Substitutions in an antibody Fv modelled against a Knr4/Smi1-like domain-containing protein

The target was a Knr4/Smi1-like domain-containing protein, possibly a single domain of it. Its site was a largely helical, polar surface bordered by loops. Structures and outcomes alike were computed predictions of the interface, and none came from experiment.

Target sequence: MNVEDFKQLLDERKRSHPIWFELPSDRLASQTQILEAQQALGLQLPADYTWFLKECGGGYFALAMLYSLDSSSDFHLVQINRAHPAITGRHLLFSENGCGDFYGFRIENRHCLAPVEFFDHSCGQWQTSRYNGLLSFLAEVALSN

Starting Fv, numbered sequentially along each chain: VH: QVQLVQSGGGLVKPGGSLRLSCAASGFTDDIYLDSWIRQAPGKGLEWVSDIDPFNGWAEYADFVKGRLTISRDNVKNSMYLHMNSLRVEDTAVYYCARINLTDSVWGQGTLVTVSA VL: EIVMTQSPGTLSLSPGETATLSCRASQMSNEKYLAWYQQRRGQAPRLLIYGASNRATDTPDRFRGSGSGTDFILTISRLEPEDFAVYYCQYLEDDSYTFGQGTKLEIK

Here is the predicted structure of the unmutated complex.
């Protein structure tokens, strides 16, 4: 899914399901905040994630929770990843379900791979998911019931 | 060590166009932005533009918006400043740089002169 | 947006003396985005101080940065001949860089 298709879907869901967007999102990230986060993490963020952070912000986002770069957020990307060193050696966490499970990107050569992976706390392992990128994950997890 | 080597400067008339080039030699895994900064003769430093070399997101100073375009060729490890509709006040030494919050690497500078 | 104002414009001192250079932000700023650059005549700028007070790689310990909010100071102790140059403060605003107008440190 590309950014233009995602924008159209997002606009349609805001019109058809306004209640999903009643909680305010976190503040939009600046280029400075993205640079700072990438330096702190020692890796490049995915391009669609940087787009999402700059244009949508994160935090509460429709039916999902996505980590943001808002310094006032309880769901700050850098802080959350630093709080889970046991599972972030080869992965960047970007979302959670509130039940102890995480969604993340595999890291290789200081870059995030596009496929979304799932950490199931009950088995303690990372697993593949059906989402081949962040925007397809958001379309299904955040913007669909 | 990374070195930045610049080319493409020169003399142009007002309204003219020019492309500045900046090639990196050496390798780094560090996170950085590719940037252009200029310095008019006898004046201070002025930021022009930067680009994230991974996601391609670019930012521009208000005074150059619409006339100058930054771009990057990741295969050649090079960045460019495409300059159009040049004005006399664009006369400056133009530096390319790789900048992050804790480090910077700068090219040698190239002079652009815009004169009738 | 934010304007960085440096003072003095020119500072004339002798080797061995201590230089104090000021940088003032037009509004409250976050010191972690404040940097100091040195530019020797005929050379590209180089980073000296980042995060208001942290020395960059190869910056001698006689260079010390301090300050927060709107007021930032670069102190250069025991001036060496190579320290006579122009110094710029720089603030990384949200999506842009802002440089001060510079302080020229010249030999007396």
């Amino acid at each position: 899914m590309n950014v233009e298709d995602f924008k159209q879907l997002l606009d349609e869901r805001k019109r058809s399901h306004p209640i999903w967007f009643e909680l305010p999102s976190d503040r939009l990230a600046s280029q400075t905040q993205i640079l700072e986060a990438q330096q702190a993490l020692g890796l490049q963020l995915p391009a669609d994630y940087t787009w999402f952070l700059k244009e949508c912000g994160g935090g509460y986002f429709a039916l999902a929770m996505l980590y943001s770069l808002d310094s006032s957020s309880d769901f700050h990307l850098v802080q959350i990843n630093r709080a889970h060193p046991a599972i972030t050696g080869r992965h960047l966490l970007f979302s959670e379900n509130g039940c102890g499970d995480f969604y993340g990107f595999r890291i290789e050569n200081r870059h995030c791979l596009a496929p979304v992976e799932f950490f199931d706390h009950s088995c303690g392992q990372w697993q593949t998911s059906r989402y081949n990128g962040l925007l397809s994950f958001l379309a299904e997890v955040a913007l669909s019931n | 060590q990374v070195q930045l080597v610049q080319s493409g400067g020169g003399l142009v008339k007002p309204g003219g166009s020019l492309r500045l080039s900046c090639a990196a030699s050496g390798f780094t895994d560090d996170i950085y932005l590719d940037s252009w900064i200029r310095q008019a003769p006898g004046k201070g430093l002025e930021w022009v533009s930067d680009i994230d070399p991974f996601n391609g997101w670019a930012e521009y100073a208000d005074f150059v918006k619409g006339r100058l375009t930054i771009s990057r060729d990741n295969v050649k490890n090079s960045m460019y400043l495409h300059m159009n509709s040049l004005r006399v006040e664009d006369t400056a030494v133009y530096y390319c740089a790789r900048i992050n919050l804790t480090d910077s690497v700068w090219g040698q500078g190239t002079l652009v002169t815009v004169s009738a | 947006e934010i304007v960085m104002t440096q003072s003095p414009g020119t500072l004339s001192l002798s080797p061995g003396e201590t230089a104090t250079l000021s940088c003032r932000a037009s509004q409250m700023s976050n010191e972690k985005y404040l940097a100091w650059y040195q530019q020797r005549r005929g050379q590209a700028p180089r980073l000296l101080i980042y995060g208001a007070s942290n020395r960059a790689t190869d910056t001698p310990d006689r260079f010390r940065g301090s300050g927060s909010g709107t007021d930032f100071i670069l102190t250069i102790s025991r001036l060496e001949p190579e320290d006579f140059a122009v110094y710029y403060c720089q603030y990384l605003e949200d999506d842009s860089y802002t440089f001060g107008q510079g302080t020229k440190l010249e030999i007396k």

The starting model spanned target residues S30 to K54 and reached R110 and H111. Each mutant was made from and compared with the template, the best design up to that point.

The light-chain D95N mutant showed poorer predicted binding. In CDR-L3, D95 had hydrogen-bonded to the backbone of target Q31, whereas asparagine only grazed S30 and Q31. Neighbouring light-chain D94 also lost its bonds to target T32, suggesting that the carboxylate helped anchor the loop.

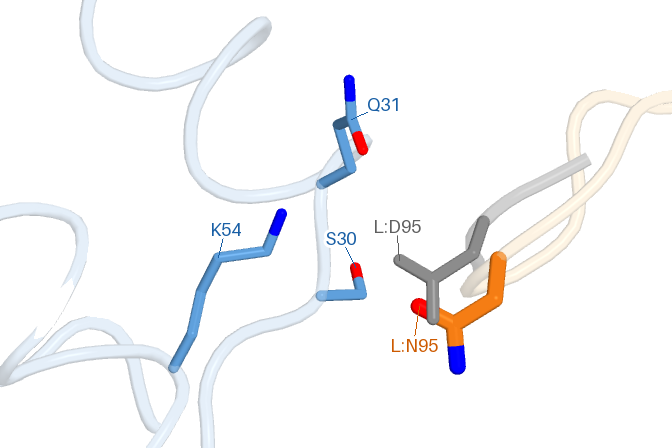
Light-chain D95N near target S30, Q31 and K54, with the old side chain gray, the new one orange and target residues blue. Dashes in these pictures mark polar contacts in a single prediction; only those that persist from model to model count as bonds in the text.

Light-chain Y97I greatly boosted predicted binding and became the template. Neither side chain at this CDR-L3 position touched the target steadily. Elsewhere, heavy-chain D52 gained a hydrogen bond to target Q38 and light-chain D94 a backbone bond to Q31, while light-chain L92 lost its packing on T32. The benefit was presumably indirect, perhaps through the way the loop settled.

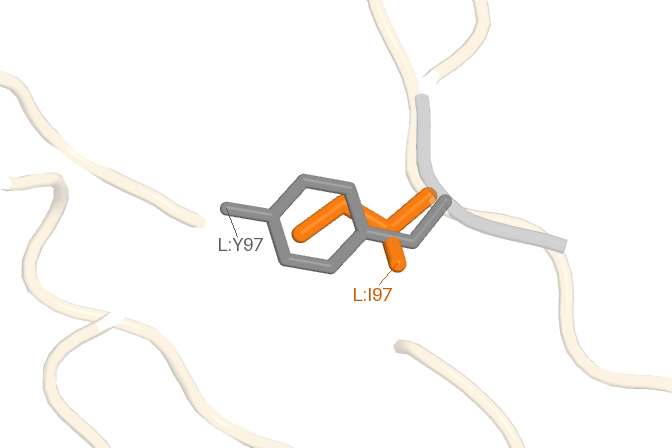
Light-chain Y97I, with no target residue close enough to be drawn.

Heavy-chain L33G + light-chain Y33E was classed as strongly affinity-lowering in the predictions and could not be placed reliably. The CDR-H1 leucine had rested on target Q31 and L35, and the CDR-L1 tyrosine had lain against T32 and E36, hydrogen-bonding to the latter. Lost hydrophobic packing and repulsion from E36 could each have contributed.

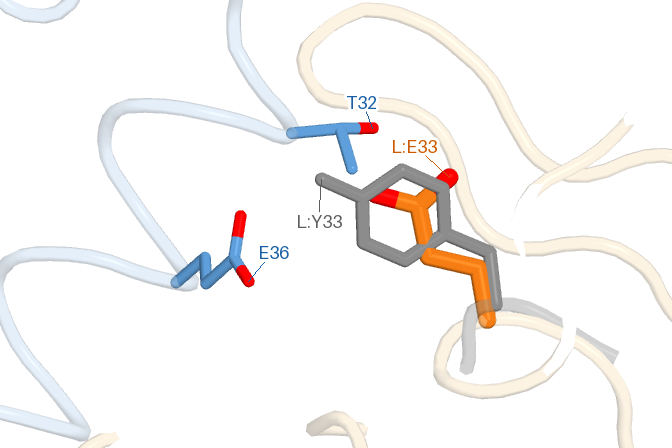
Light-chain Y33E laid onto the template's pose, beside target T32 and E36.

Modelling suggested that heavy-chain N100F cost much of the affinity. In CDR-H3, N100 had nestled against target L35 and Q39, but the mutant had no dependable binding mode. An aromatic ring may have been too bulky for a space suited to a small amide.

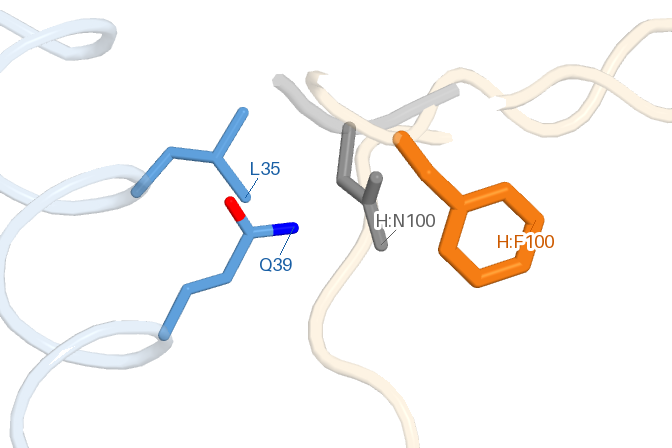
Heavy-chain N100F with target L35 and Q39.

Heavy-chain L33G + F54L gave a far looser predicted binder, with an uncertain position on the target. It removed both the leucine covering target Q31 and L35 and the CDR-H2 ring lying on Q44 and H111. Reduced nonpolar contact was a plausible cause, although the two substitutions could not be separated.

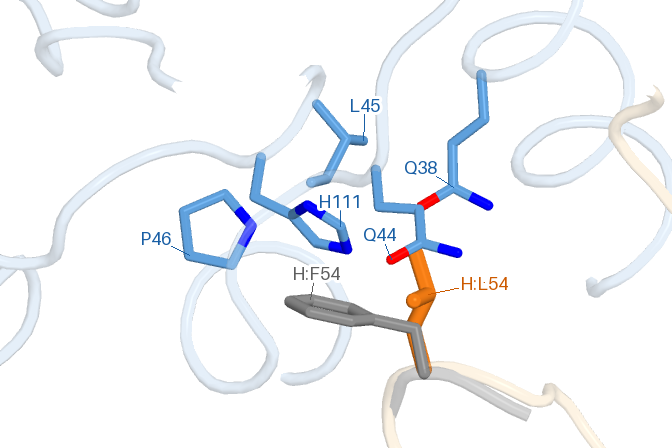
Heavy-chain F54L laid onto the template's pose, near target Q44, P46 and H111.

With heavy-chain F54V + L101Y, the Fv was expected to bind much more weakly, and no convincing complex emerged. Valine may have been too short to reach target Q44 and H111 as F54 had. In CDR-H3, tyrosine may have crowded the spot where L101 had packed on target L35 and E36 and bonded to Q39 through its backbone.

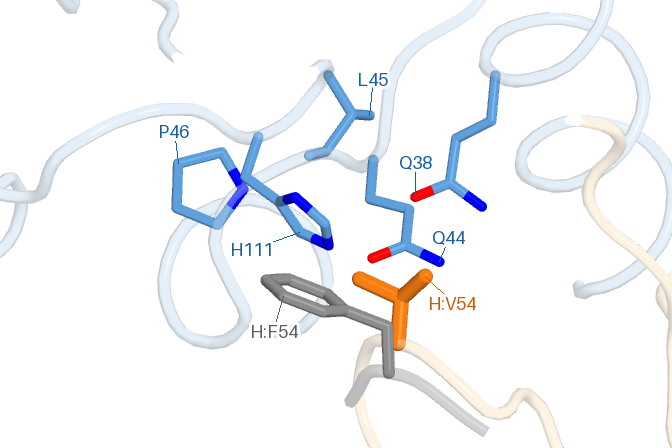
Heavy-chain F54V laid onto the template's pose, near target Q44, P46 and H111.

The heavy-chain L101Y + light-chain E93H mutant showed much poorer predicted binding. Tyrosine kept the leucine's contacts and added a hydrogen bond to the target T32 backbone, but histidine lost the backbone bond from CDR-L3 E93 to T32. Heavy-chain W57 gained a bond to target Q31, while heavy-chain D50 and D52 lost theirs to Q31 and Q38, and light-chain Y33 no longer packed on T32. The new bonds apparently did not offset these losses.

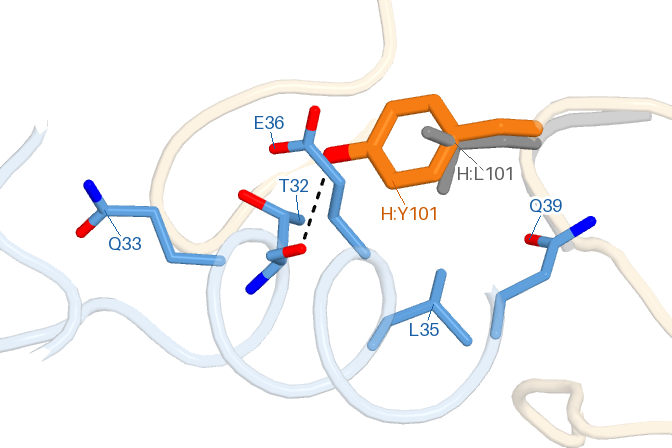
Heavy-chain L101Y beside target T32, L35, E36 and Q39.

Heavy-chain N55D + light-chain L92F boosted predicted binding, and both were carried forward. In CDR-H2, aspartate retained the asparagine's packing on target A47 and added a hydrogen bond to T50 and a salt bridge with K54. In CDR-L3, phenylalanine only brushed target T32 and L35, as leucine had. Heavy-chain E59 and light-chain D95 lost their own salt bridges with K54, and heavy-chain D52 its bond to Q38. An acid plausibly suited the nearby hydroxyl and amine, but neither substitution was tested alone.

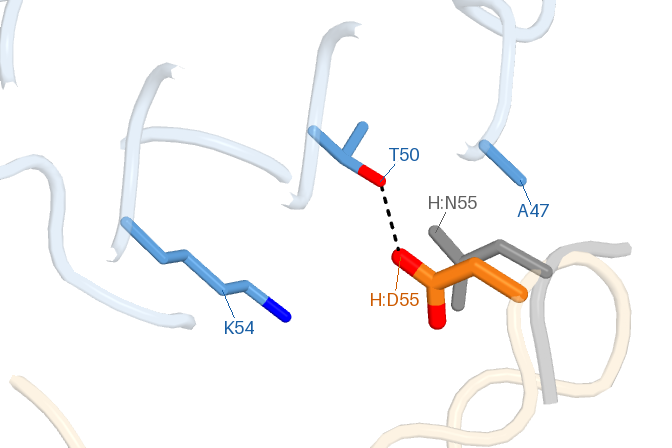
Heavy-chain N55D with target A47, T50 and K54.

Heavy-chain I31F + light-chain K32T was computed to be strongly affinity-lowering. In CDR-H1, phenylalanine extended the isoleucine's contacts with target Q38, Q39, L43 and Q44 to G42 and R110, while threonine in CDR-L1 gave up the lysine's salt bridge with E36. The Fv shifted, losing heavy-chain D29 packing on R110, F54 packing on H111 and the N100 bond to Q39. Added bulk or the missing charge could have displaced it.

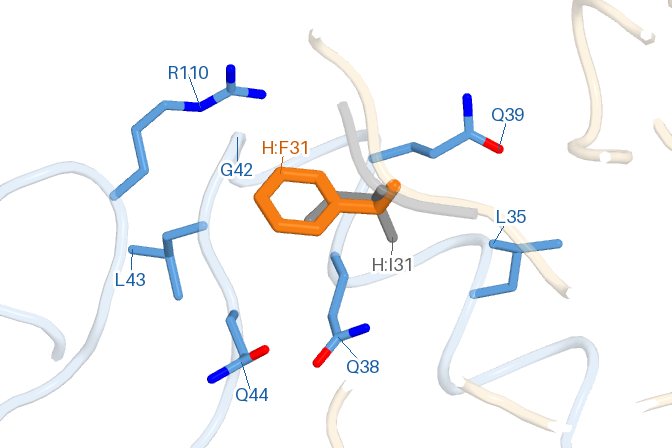
Heavy-chain I31F near target Q38, Q39, G42, L43, Q44 and R110.

Modelling suggested a large loss of affinity upon heavy-chain L101Q + light-chain Y33F, with the orientation left unresolved. Glutamine put a polar group where leucine had met target L35, and phenylalanine lacked the hydroxyl available to bond with E36. Either might have undermined the grip on this helix.

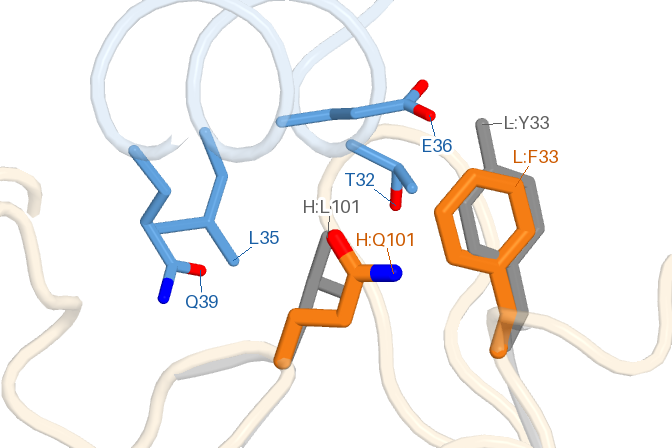
Heavy-chain L101Q + light-chain Y33F laid onto the template's pose, with target T32, L35, E36 and Q39.

Light-chain Y33R + F92V yielded a far looser predicted binder that could not be positioned with confidence. Y33 had both packed and hydrogen-bonded at target E36, whereas F92 had only skimmed T32 and L35. Arginine offered a complementary charge but perhaps could not replace the ring, and the smaller valine may also have mattered.

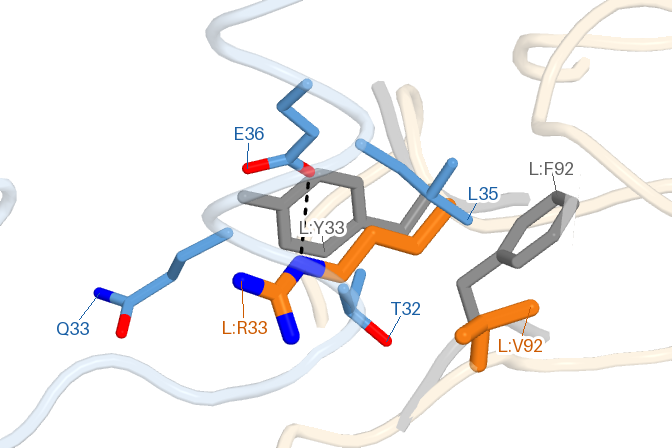
Light-chain Y33R + F92V near target T32, Q33, L35 and E36.

With heavy-chain F54L + light-chain D95S, the Fv was predicted to bind more loosely. Leucine still touched target Q44 but no longer P46 or H111. Serine lost the aspartate's packing on S30 and its bond to the Q31 backbone, and heavy-chain E59 slipped off Q31. Both smaller side chains seemed to lack the necessary reach.

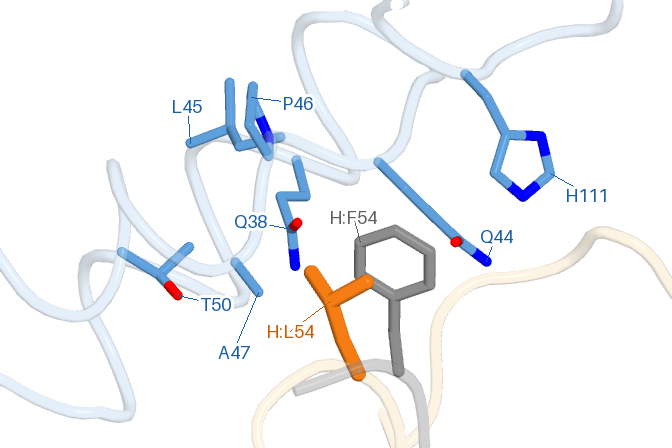
Heavy-chain F54L near target Q44, P46 and H111.

The heavy-chain D52N + light-chain E93S mutant showed better predicted binding and became the template. Asparagine in CDR-H2, like aspartate, made only glancing contact with target Q38 and Q44, and serine preserved the backbone bond to T32. The contacts did not explain the gain, although shedding negative charge may have helped against an acidic target.

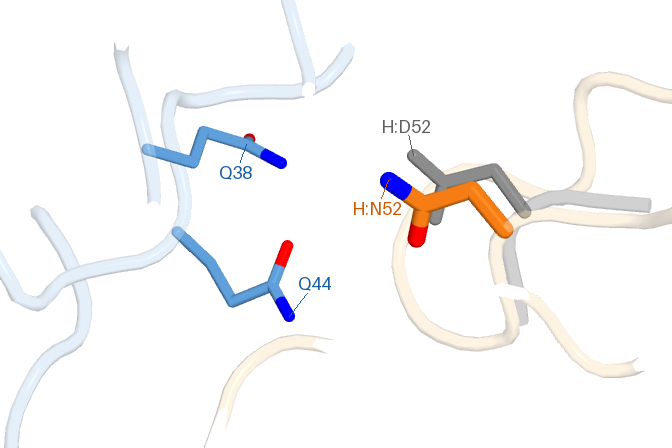
Heavy-chain D52N with target Q38 and Q44.

Heavy-chain L101V reduced predicted binding. Valine kept the contact with target L35 and the backbone bond to Q39 but lost the leucine's packing on E36 and Q39. Light-chain K32 gained packing on E36, while light-chain F92 lost it on L35. The shorter side chain probably covered too little of the helix.

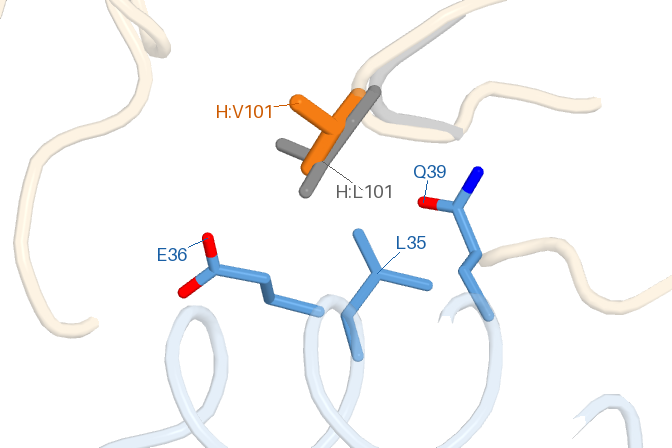
Heavy-chain L101V against target L35, E36 and Q39.

Heavy-chain D55H + light-chain D95H was rated strongly affinity-lowering by the modelling. Heavy-chain H55 stayed on target A47 but traded the T50 hydrogen bond for one to the L45 backbone. Light-chain H95 stayed on S30 without bonding to Q31. Heavy-chain W57 and light-chain K32 gained packing, but heavy-chain L101 lost it on Q39, light-chain F92 lost it on L35, and light-chain D94 lost a bond to T32. Histidine appeared a poor stand-in for at least one of the aspartates.

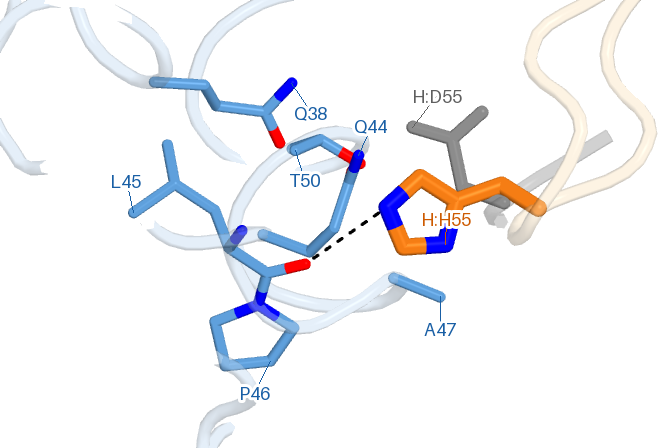
Heavy-chain D55H near target L45, A47 and T50.

The best design overall combined heavy-chain D52N + N55D with light-chain L92F + E93S + Y97I. It had a confidently modelled interface and was predicted to bind far better than the starting Fv.

Final Fv: VH: QVQLVQSGGGLVKPGGSLRLSCAASGFTDDIYLDSWIRQAPGKGLEWVSDINPFDGWAEYADFVKGRLTISRDNVKNSMYLHMNSLRVEDTAVYYCARINLTDSVWGQGTLVTVSA VL: EIVMTQSPGTLSLSPGETATLSCRASQMSNEKYLAWYQQRRGQAPRLLIYGASNRATDTPDRFRGSGSGTDFILTISRLEPEDFAVYYCQYFSDDSITFGQGTKLEIK

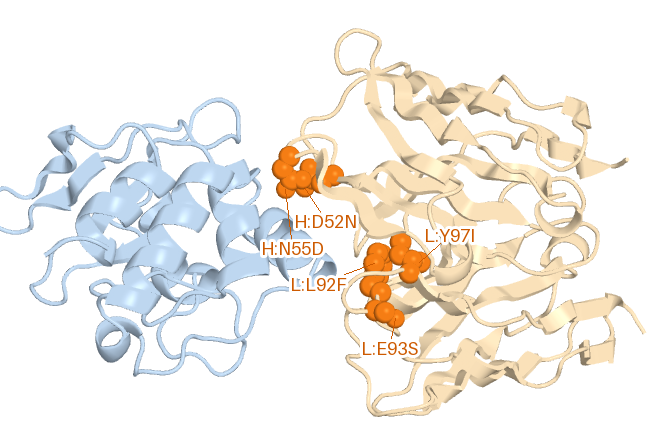
The final complex, with the target pale blue, the Fv pale orange and side chains differing from the start shown as orange spheres.

The predictions favored a close fit along the target helix from Q31 to Q39. Single substitutions supported a small amide at heavy-chain 100, leucine at heavy-chain 101, aspartate at light-chain 95 to bond with the Q31 backbone, and isoleucine over tyrosine at light-chain 97, away from direct contact. Paired substitutions, less conclusively, favored aliphatic heavy-chain I31 and L33, aromatic heavy-chain F54 against target Q44 and H111, acidic heavy-chain D55 near T50, and basic light-chain K32 with hydroxyl-bearing Y33 at E36. Neutral residues at heavy-chain 52 and light-chain 93, asparagine and serine respectively, were favored together. The predictions argued against adding aromatic bulk at heavy-chain 31, 100 or 101, trimming the hydrophobic contact residues, or giving up the polar bonds to target Q31, T32 and E36.